Nanobody variants against a Plasmodiidae apoptosis-related protein

The target is an apoptosis-related protein from Plasmodiidae, possibly a single domain of it.

Target sequence: MNAERAEANSRLLELSKRNLENKTQKELEQKQKQEEQQEQRRIIMKSLLTPDAHARLSRIAIVKEEKARRIEDIIIRNSQMGLLHRKIDDEQLIKIIEQVSEKIYKKEPVIEIRRRKQFDDDDDFNEEDYT

Starting nanobody sequence: QVQLQESGGGLVQAGGSLRLSCTTSGFTDGGYIISWFRQAPGEEREFVGAISWSGDSTYYADSVKGRFTISRDNAKNTFYLQMNSLKTEDTAVYYCAAAKVVVDDPDDVNYWGQGTQVTVSS

Folding the sequences together gives this model.
Amino acid sequence: MNAERAEANSRLLELSKRNLENKTQKELEQKQKQEEQQEQRRIIMKSLLTPDAHARLSRIAIVKEEKARRIEDIIIRNSQMGLLHRKIDDEQLIKIIEQVSEKIYKKEPVIEIRRRKQFDDDDDFNEEDYT
Amino acid sequence: QVQLQESGGGLVQAGGSLRLSCTTSGFTDGGYIISWFRQAPGEEREFVGAISWSGDSTYYADSVKGRFTISRDNAKNTFYLQMNSLKTEDTAVYYCAAAKVVVDDPDDVNYWGQGTQVTVSS
Repeated sequence: MNAERAEANSRLLELSKRNLENKTQKELEQKQKQEEQQEQRRIIMKSLLTPDAHARLSRIAIVKEEKARRIEDIIIRNSQMGLLHRKIDDEQLIKIIEQVSEKIYKKEPVIEIRRRKQFDDDDDFNEEDYT
Repeated sequence: QVQLQESGGGLVQAGGSLRLSCTTSGFTDGGYIISWFRQAPGEEREFVGAISWSGDSTYYADSVKGRFTISRDNAKNTFYLQMNSLKTEDTAVYYCAAAKVVVDDPDDVNYWGQGTQVTVSS
């Protein structure tokens, strides 16, 4: 993969005639960087999950993308903490899915920051977790 | 029935030490990570540290790293939090927790103990 990042720079040089304009090249480089980050994430997830677990999480991502992303972040963080000794199998993943709350789907205060009158709706939103 | 029971809390002077225990029961496999959290008055629960079920791997929050140590006694199914060089800001209710993975949101923890009070006086 490090060699492929060096290859990305080489590809940019070869593509310069087609897409090199001040704004276009900058947009291509940002898009390339984003795609590389996504690919690295896929590689990491395949290394941390058994094939059956990886397949299950992928199916959840189709329906509940934000929950699946949070589960991935949690797994990656636990690996970085040194707390995972082996790949997470399907049984363990099911328990992790059950462990993680659906709370993510209720996070809308970011939208209301732009207008103060939206804080009333924000109050209603916050009350879902008042207990 | 999975249960976690903390003990060992109390009053201690700043600079002192205290060891908390978390006794586990009802676990049928070793796929859980044991964590310690604490909750100071008026604050949310915060992560302190974690230990793998085997006891071989630990991780600590920056605020306690170097002062706190988590360990396991395999024979007694008991996990310990050794707290050294205590500061008044360590005053909190300390909770033992179990989850398949460490999470920062208390709502995502599988099992909680009842908590034990630690008070650090100046």

All structures and outcomes here are computed predictions, with nothing measured in a laboratory.

(1) The first candidate carries V103G/D104G in CDR3 (each chain is numbered sequentially). In the starting design, which is the current lead, binder V103 rests against target I74 and binder D104 has no stable contact. The candidate is predicted to bind far more weakly and is discarded. It yields no reliable pose, so its contacts are unknown. Adjacent glycines probably loosen the loop, besides removing the side chain that covers target I74.

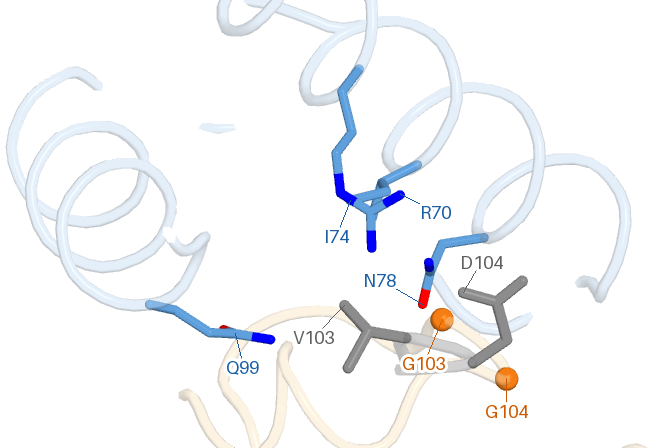
V103G/D104G overlaid on the earlier pose near target R70, I74, N78 and Q99, with old side chains gray, new ones orange and target residues blue. Only one of the repeated predictions is pictured each time, with dashes for its possible hydrogen bonds; the text goes by what most predictions agree on, which may be fewer bonds.

(2) The next edits are I33M/D108H. In CDR1, I33 lies against target L83. In CDR3, D108 forms a salt bridge with target R70, a backbone hydrogen bond to target Q99 and further contacts with target V100 and S101. With these edits, the modelled association seems to deteriorate sharply, and the current lead stays. No dependable pose emerges. Losing the negative charge opposite the arginine is a plausible cause, although the methionine may contribute.

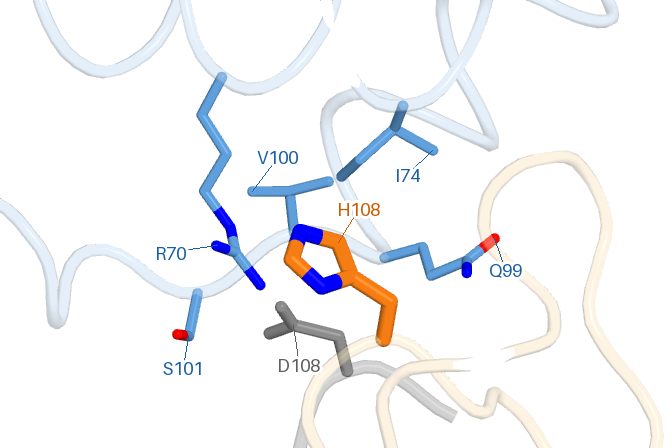
D108H overlaid on the earlier pose near target R70, Q99, V100 and S101.

(3) V101I/V103Q alters CDR3 valines that both touch target I74. Binder V101 also lies against target N78 and I96 and makes a backbone hydrogen bond to target Q99. Computed affinity declines steeply relative to the current lead, and the edits are dropped. The binding geometry is uncertain, but the larger side chains may fit poorly against this helical surface.

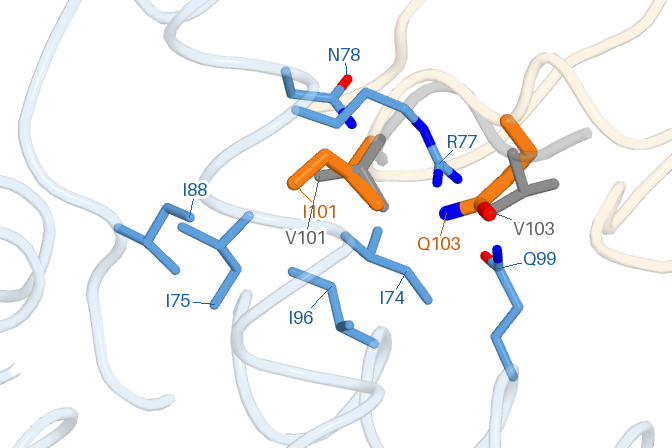
V101I/V103Q with target I74, N78, I96 and Q99.

(4) S52L/V109Y replaces a CDR2 serine that only grazes target L83 and a CDR3 valine with no persistent contact. This candidate is predicted to bind more strongly and becomes the current lead. Binder L52 now sits against the target loop residues L83 and H85, while binder Y109 and D107 gain backbone hydrogen bonds to target K103. Binder F47 loses its packing against target M81, as does binder N110 against target Q99. Leucine probably offers the loop a nonpolar surface that serine cannot, but either edit could account for the gain.

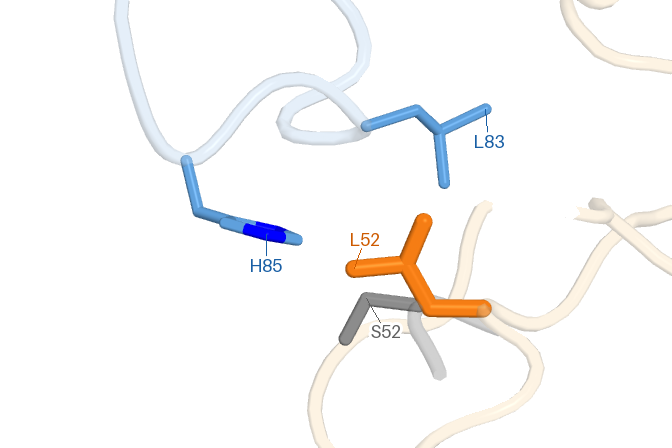
S52L with target L83 and H85.

(5) T58I/A99L/D107E spans CDR2 and CDR3. Binder T58 and A99 lightly touch target M81 and Q99, respectively, and binder D107 has its backbone hydrogen bond to target K103. The predicted association seems to deteriorate greatly, so the candidate is set aside. The nanobody adopts a different pose, in which its L99 lies against target Q40, I44 and I76, with a backbone hydrogen bond to that glutamine. Binder E107 brushes target R69, and binder I58 has no stable partner. Leucine may be too bulky for position 99 in the original pose, though its effect is not isolated.

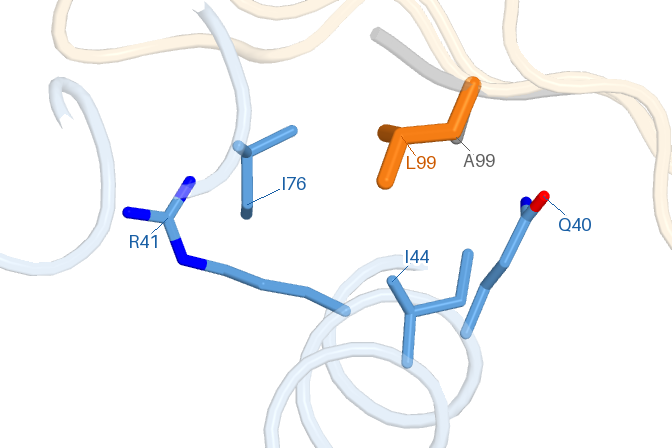
A99L with target Q40, R41, I44 and I76, the earlier binder overlaid on the new pose.

(6) D29N/A50V changes a CDR1 aspartate in slight contact with target K95 and a CDR2 alanine in slight contact with target L83. In silico, affinity falls far below that of the current lead, which is retained. The complex cannot be placed reliably, and such light contacts do not explain so large a loss. Weaker attraction to the lysine or crowding by the valine are possibilities.

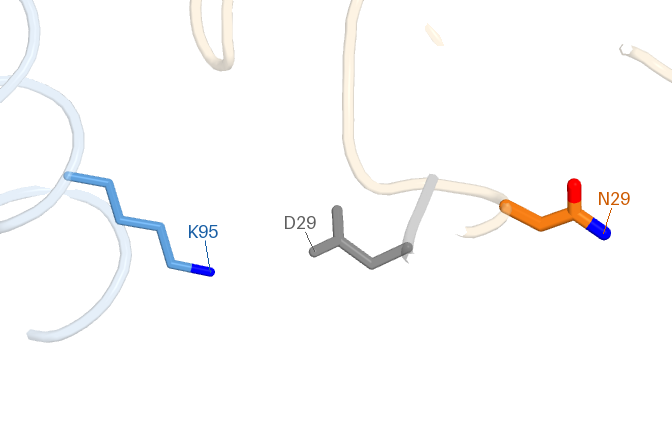
D29N overlaid on the earlier pose near target K95.

(7) The next candidate is S57F/K100D/V101N. Binder S57 skims target G82 and L83, and binder V101 lies among target I74, N78 and I96. Binder K100 rests against target K95 despite their like charges, with a backbone hydrogen bond to target Q99. The candidate is expected to bind much more weakly than the current lead and is not kept. No trustworthy pose results. Aspartate might in principle attract the target lysine, but any benefit may be outweighed by placing polar asparagine between isoleucines or by the bulk of phenylalanine.

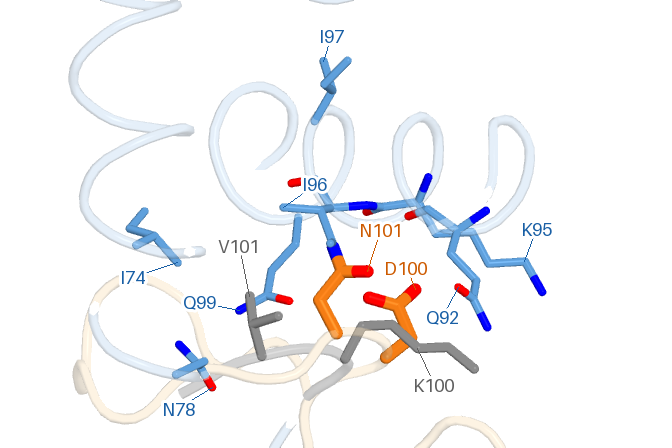
K100D/V101N overlaid on the earlier pose near target I74, N78, K95, I96 and Q99.

(8) G31N/A99G edits a CDR1 glycine with no lasting contact and the CDR3 alanine that grazes target Q99. The modelled association seems to improve, making this the current lead. Binder N31 just reaches target Q92, and binder G99 still only grazes target Q99. These faint contacts hardly explain the gain. The added amide or greater backbone freedom at the start of CDR3 may help.

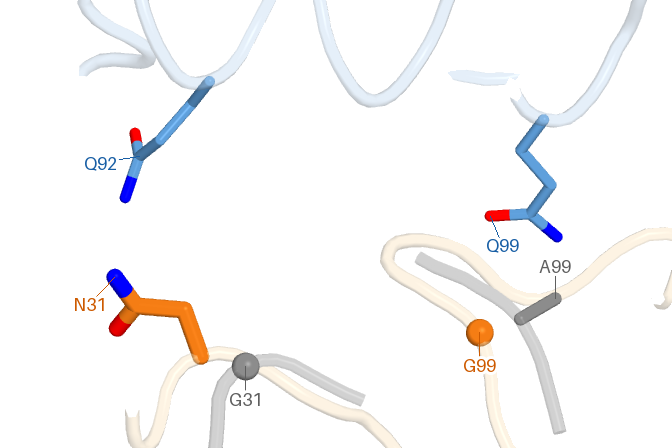
G31N/A99G with target Q92 and Q99.

(9) D56N/K100T/D104V removes charges from CDR2 and CDR3. Binder D56 brushes target H85, binder K100 lies along target K95, and binder D104 now forms a salt bridge with target R77. Computed affinity declines sharply, leaving the current lead unchanged. Binder T100 keeps the backbone hydrogen bond and touches target K95 and I96, but binder V104 scarcely reaches target R77. Target H85 loses its contact with binder residue 56 and its packing with binder L52. Binder D29 approaches the like-charged target E91, while binder D108 gains a hydrogen bond to the backbone of target S101. The loss may reflect several of these shifts together.

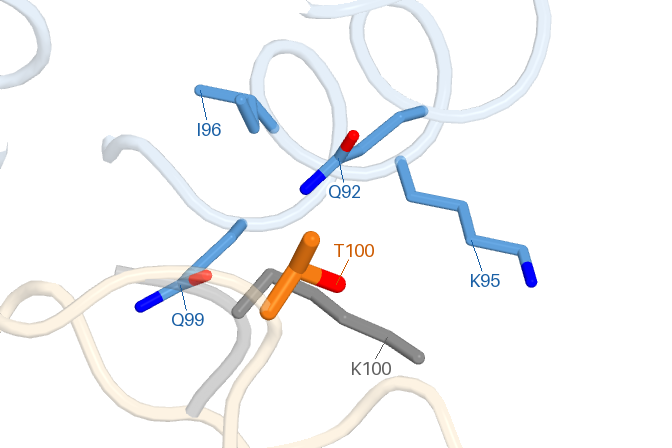
K100T with target Q92, K95, I96 and Q99.

(10) D56K/D108R/Y109R introduces positive charges. Binder D56 and Y109 lightly contact target H85 and Q99, respectively, and binder D108 pairs with target R70. This candidate is predicted to bind far more weakly than the current lead and is discarded. It has no credible pose. Repulsion is a likely factor, since the edits reverse the charge facing target R70 at a site that also includes target K95 and K103.

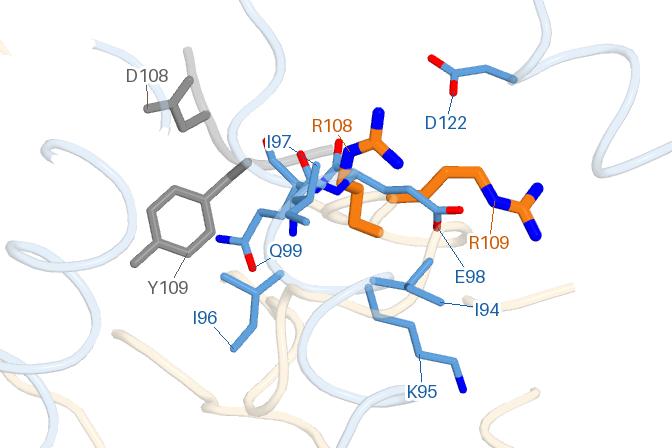
D108R/Y109R overlaid on the earlier pose near target K95, I96, E98 and Q99.

(11) L52A/V103T replaces the leucine against target L83 and H85 and the valine against target I74. The predicted association seems to hold, and the current lead is kept. Binder T103 preserves the contact with target I74, probably because threonine is branched like valine. Binder A52 only grazes target L83, and the salt bridge from binder D104 to target R77 disappears. Neither that bridge nor the leucine packing appears essential, unless threonine compensates for them.

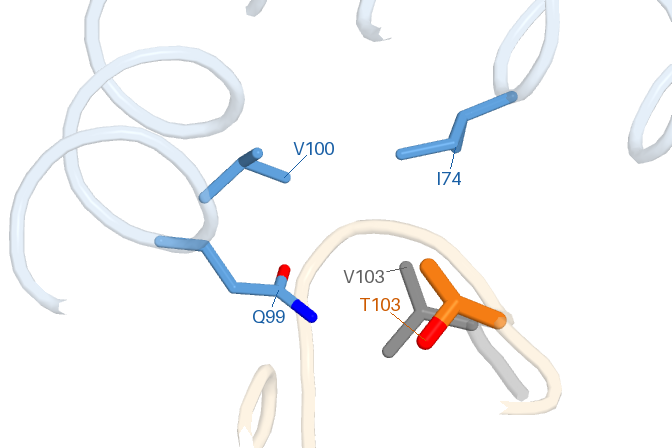
V103T with target I74, Q99 and V100.

(12) K100E/V101K changes the lysine beside target K95 and the valine against target I74, N78 and I96. Both make backbone hydrogen bonds to target Q99. In silico, affinity drops far below that of the current lead, and neither edit is retained. The pose is unresolved. Burying a charged lysine against isoleucines is probably costly, whatever attraction the glutamate offers.

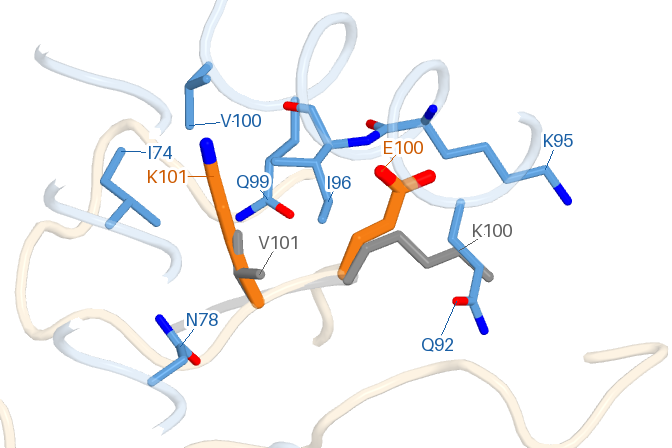
K100E/V101K overlaid on the earlier pose near target I74, N78, K95, I96 and Q99.

(13) K100Y/V103T/D107E alters CDR3 residues that contact target K95, I74 and K103, respectively. The candidate is predicted to bind more strongly and becomes the current lead. Binder Y100 lies against target K95 and retains the backbone hydrogen bond to target Q99. Binder T103 still covers target I74, and binder E107 rests against target K103 in place of the earlier backbone hydrogen bond. Binder N31 gains a hydrogen bond to target Q92, while binder I33 loses its packing with target L83. Tyrosine plausibly removes charge repulsion while giving the target lysine a broad ring to lie against, although no candidate tests it alone.

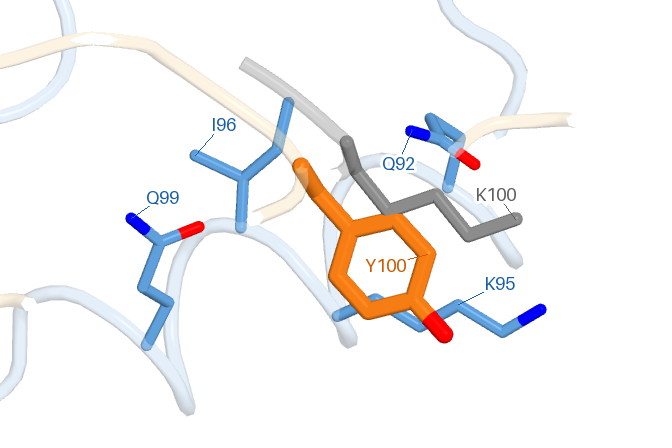
K100Y with target Q92, K95, I96 and Q99.

(14) Y100N/V101Y replaces the tyrosine on target K95 and the valine among target I74, N78 and I96. The modelled association seems to deteriorate severely, so the current lead stands. Both backbone hydrogen bonds to target Q99 persist, and binder N100 still touches target K95. Binder Y101 lies against target I74, I96 and Q99 but no longer N78, and binder N31 loses its hold on target Q92. The ring may be too large for position 101, and asparagine may cover the lysine less well.

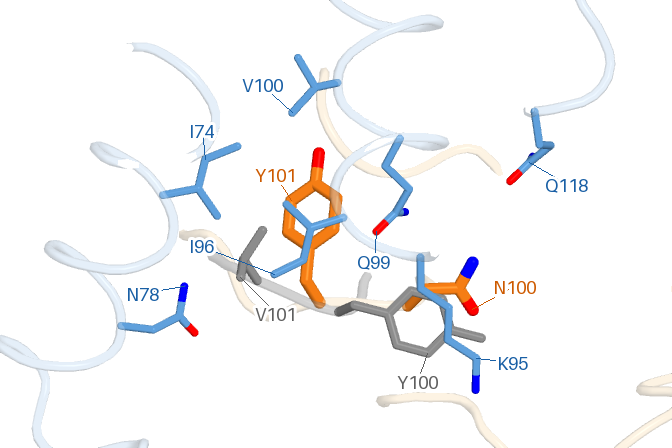
Y100N/V101Y with target I74, N78, K95, I96 and Q99.

(15) Y100L/V101T/V102L changes the same tyrosine and valine along with binder V102, which contacts target M81 and L83 and makes a backbone hydrogen bond to target N78. Computed affinity declines greatly relative to the current lead, and the edits are dropped. No reliable pose is available to explain this. Threonine keeps the shape of valine, but its hydroxyl may be poorly tolerated at position 101, and either leucine could also disturb the fit.

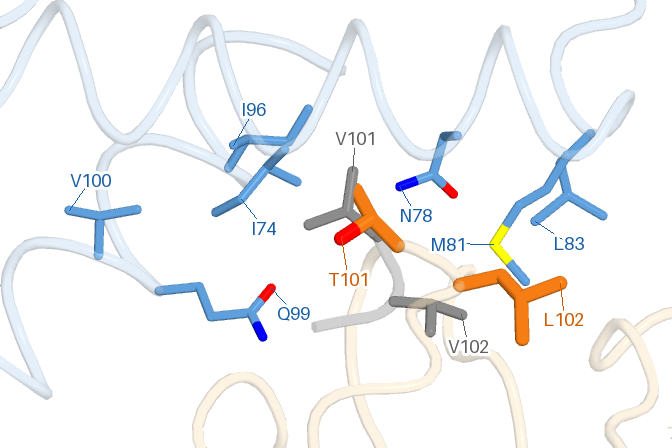
V101T/V102L with target I74, N78, M81, L83 and I96.

The best design overall is candidate 13, which carries G31N/S52L/A99G/K100Y/V103T/D107E/V109Y. It is predicted to bind far more strongly than the starting nanobody, with a confidently modelled interface.

Final sequence: QVQLQESGGGLVQAGGSLRLSCTTSGFTDGNYIISWFRQAPGEEREFVGAILWSGDSTYYADSVKGRFTISRDNAKNTFYLQMNSLKTEDTAVYYCAAGYVVTDDPEDYNYWGQGTQVTVSS

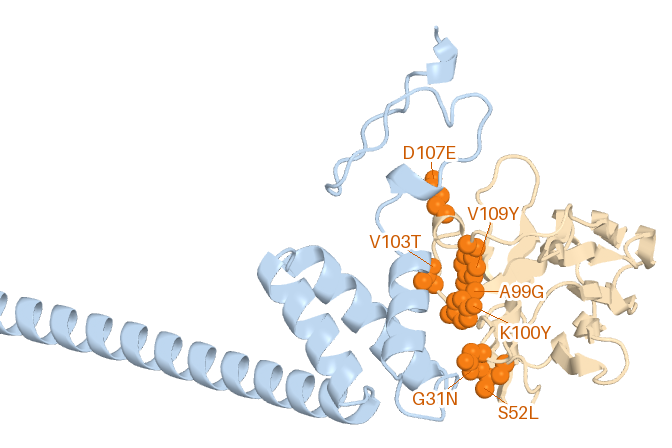
The whole final complex, with the target pale blue, the binder pale orange and side chains that differ from the start as orange spheres.

The predictions favor a binder whose CDR3 lies against the target helices, with backbone hydrogen bonds from binder positions 100, 101 and 108 to target Q99 and from position 102 to target N78. Compact, nonpolar valine appears best at binder position 101, against target I74 and I96. Every candidate replacing it fares far worse, although each also carries other edits. The favored neighbors are an uncharged aromatic at 100 against target K95, valine at 102 against target M81 and L83, and valine or threonine at 103 against target I74. Acidic side chains suit binder positions 107 and 108, opposite target K103 and R70.

Around this core, the best model places binder D29 in a salt bridge with target K95, and binder N31 and S57 in hydrogen bonds with target Q92 and H85, respectively. Binder F47 and Y59 lie against target M81, and the apparently replaceable binder L52 against target L83 and H85. As far as combined edits allow a judgment, the predictions disfavor larger, polar or charged residues at binder position 101, bulk at 99, paired glycines at 103 and 104, and loss or reversal of the negative charge at 108.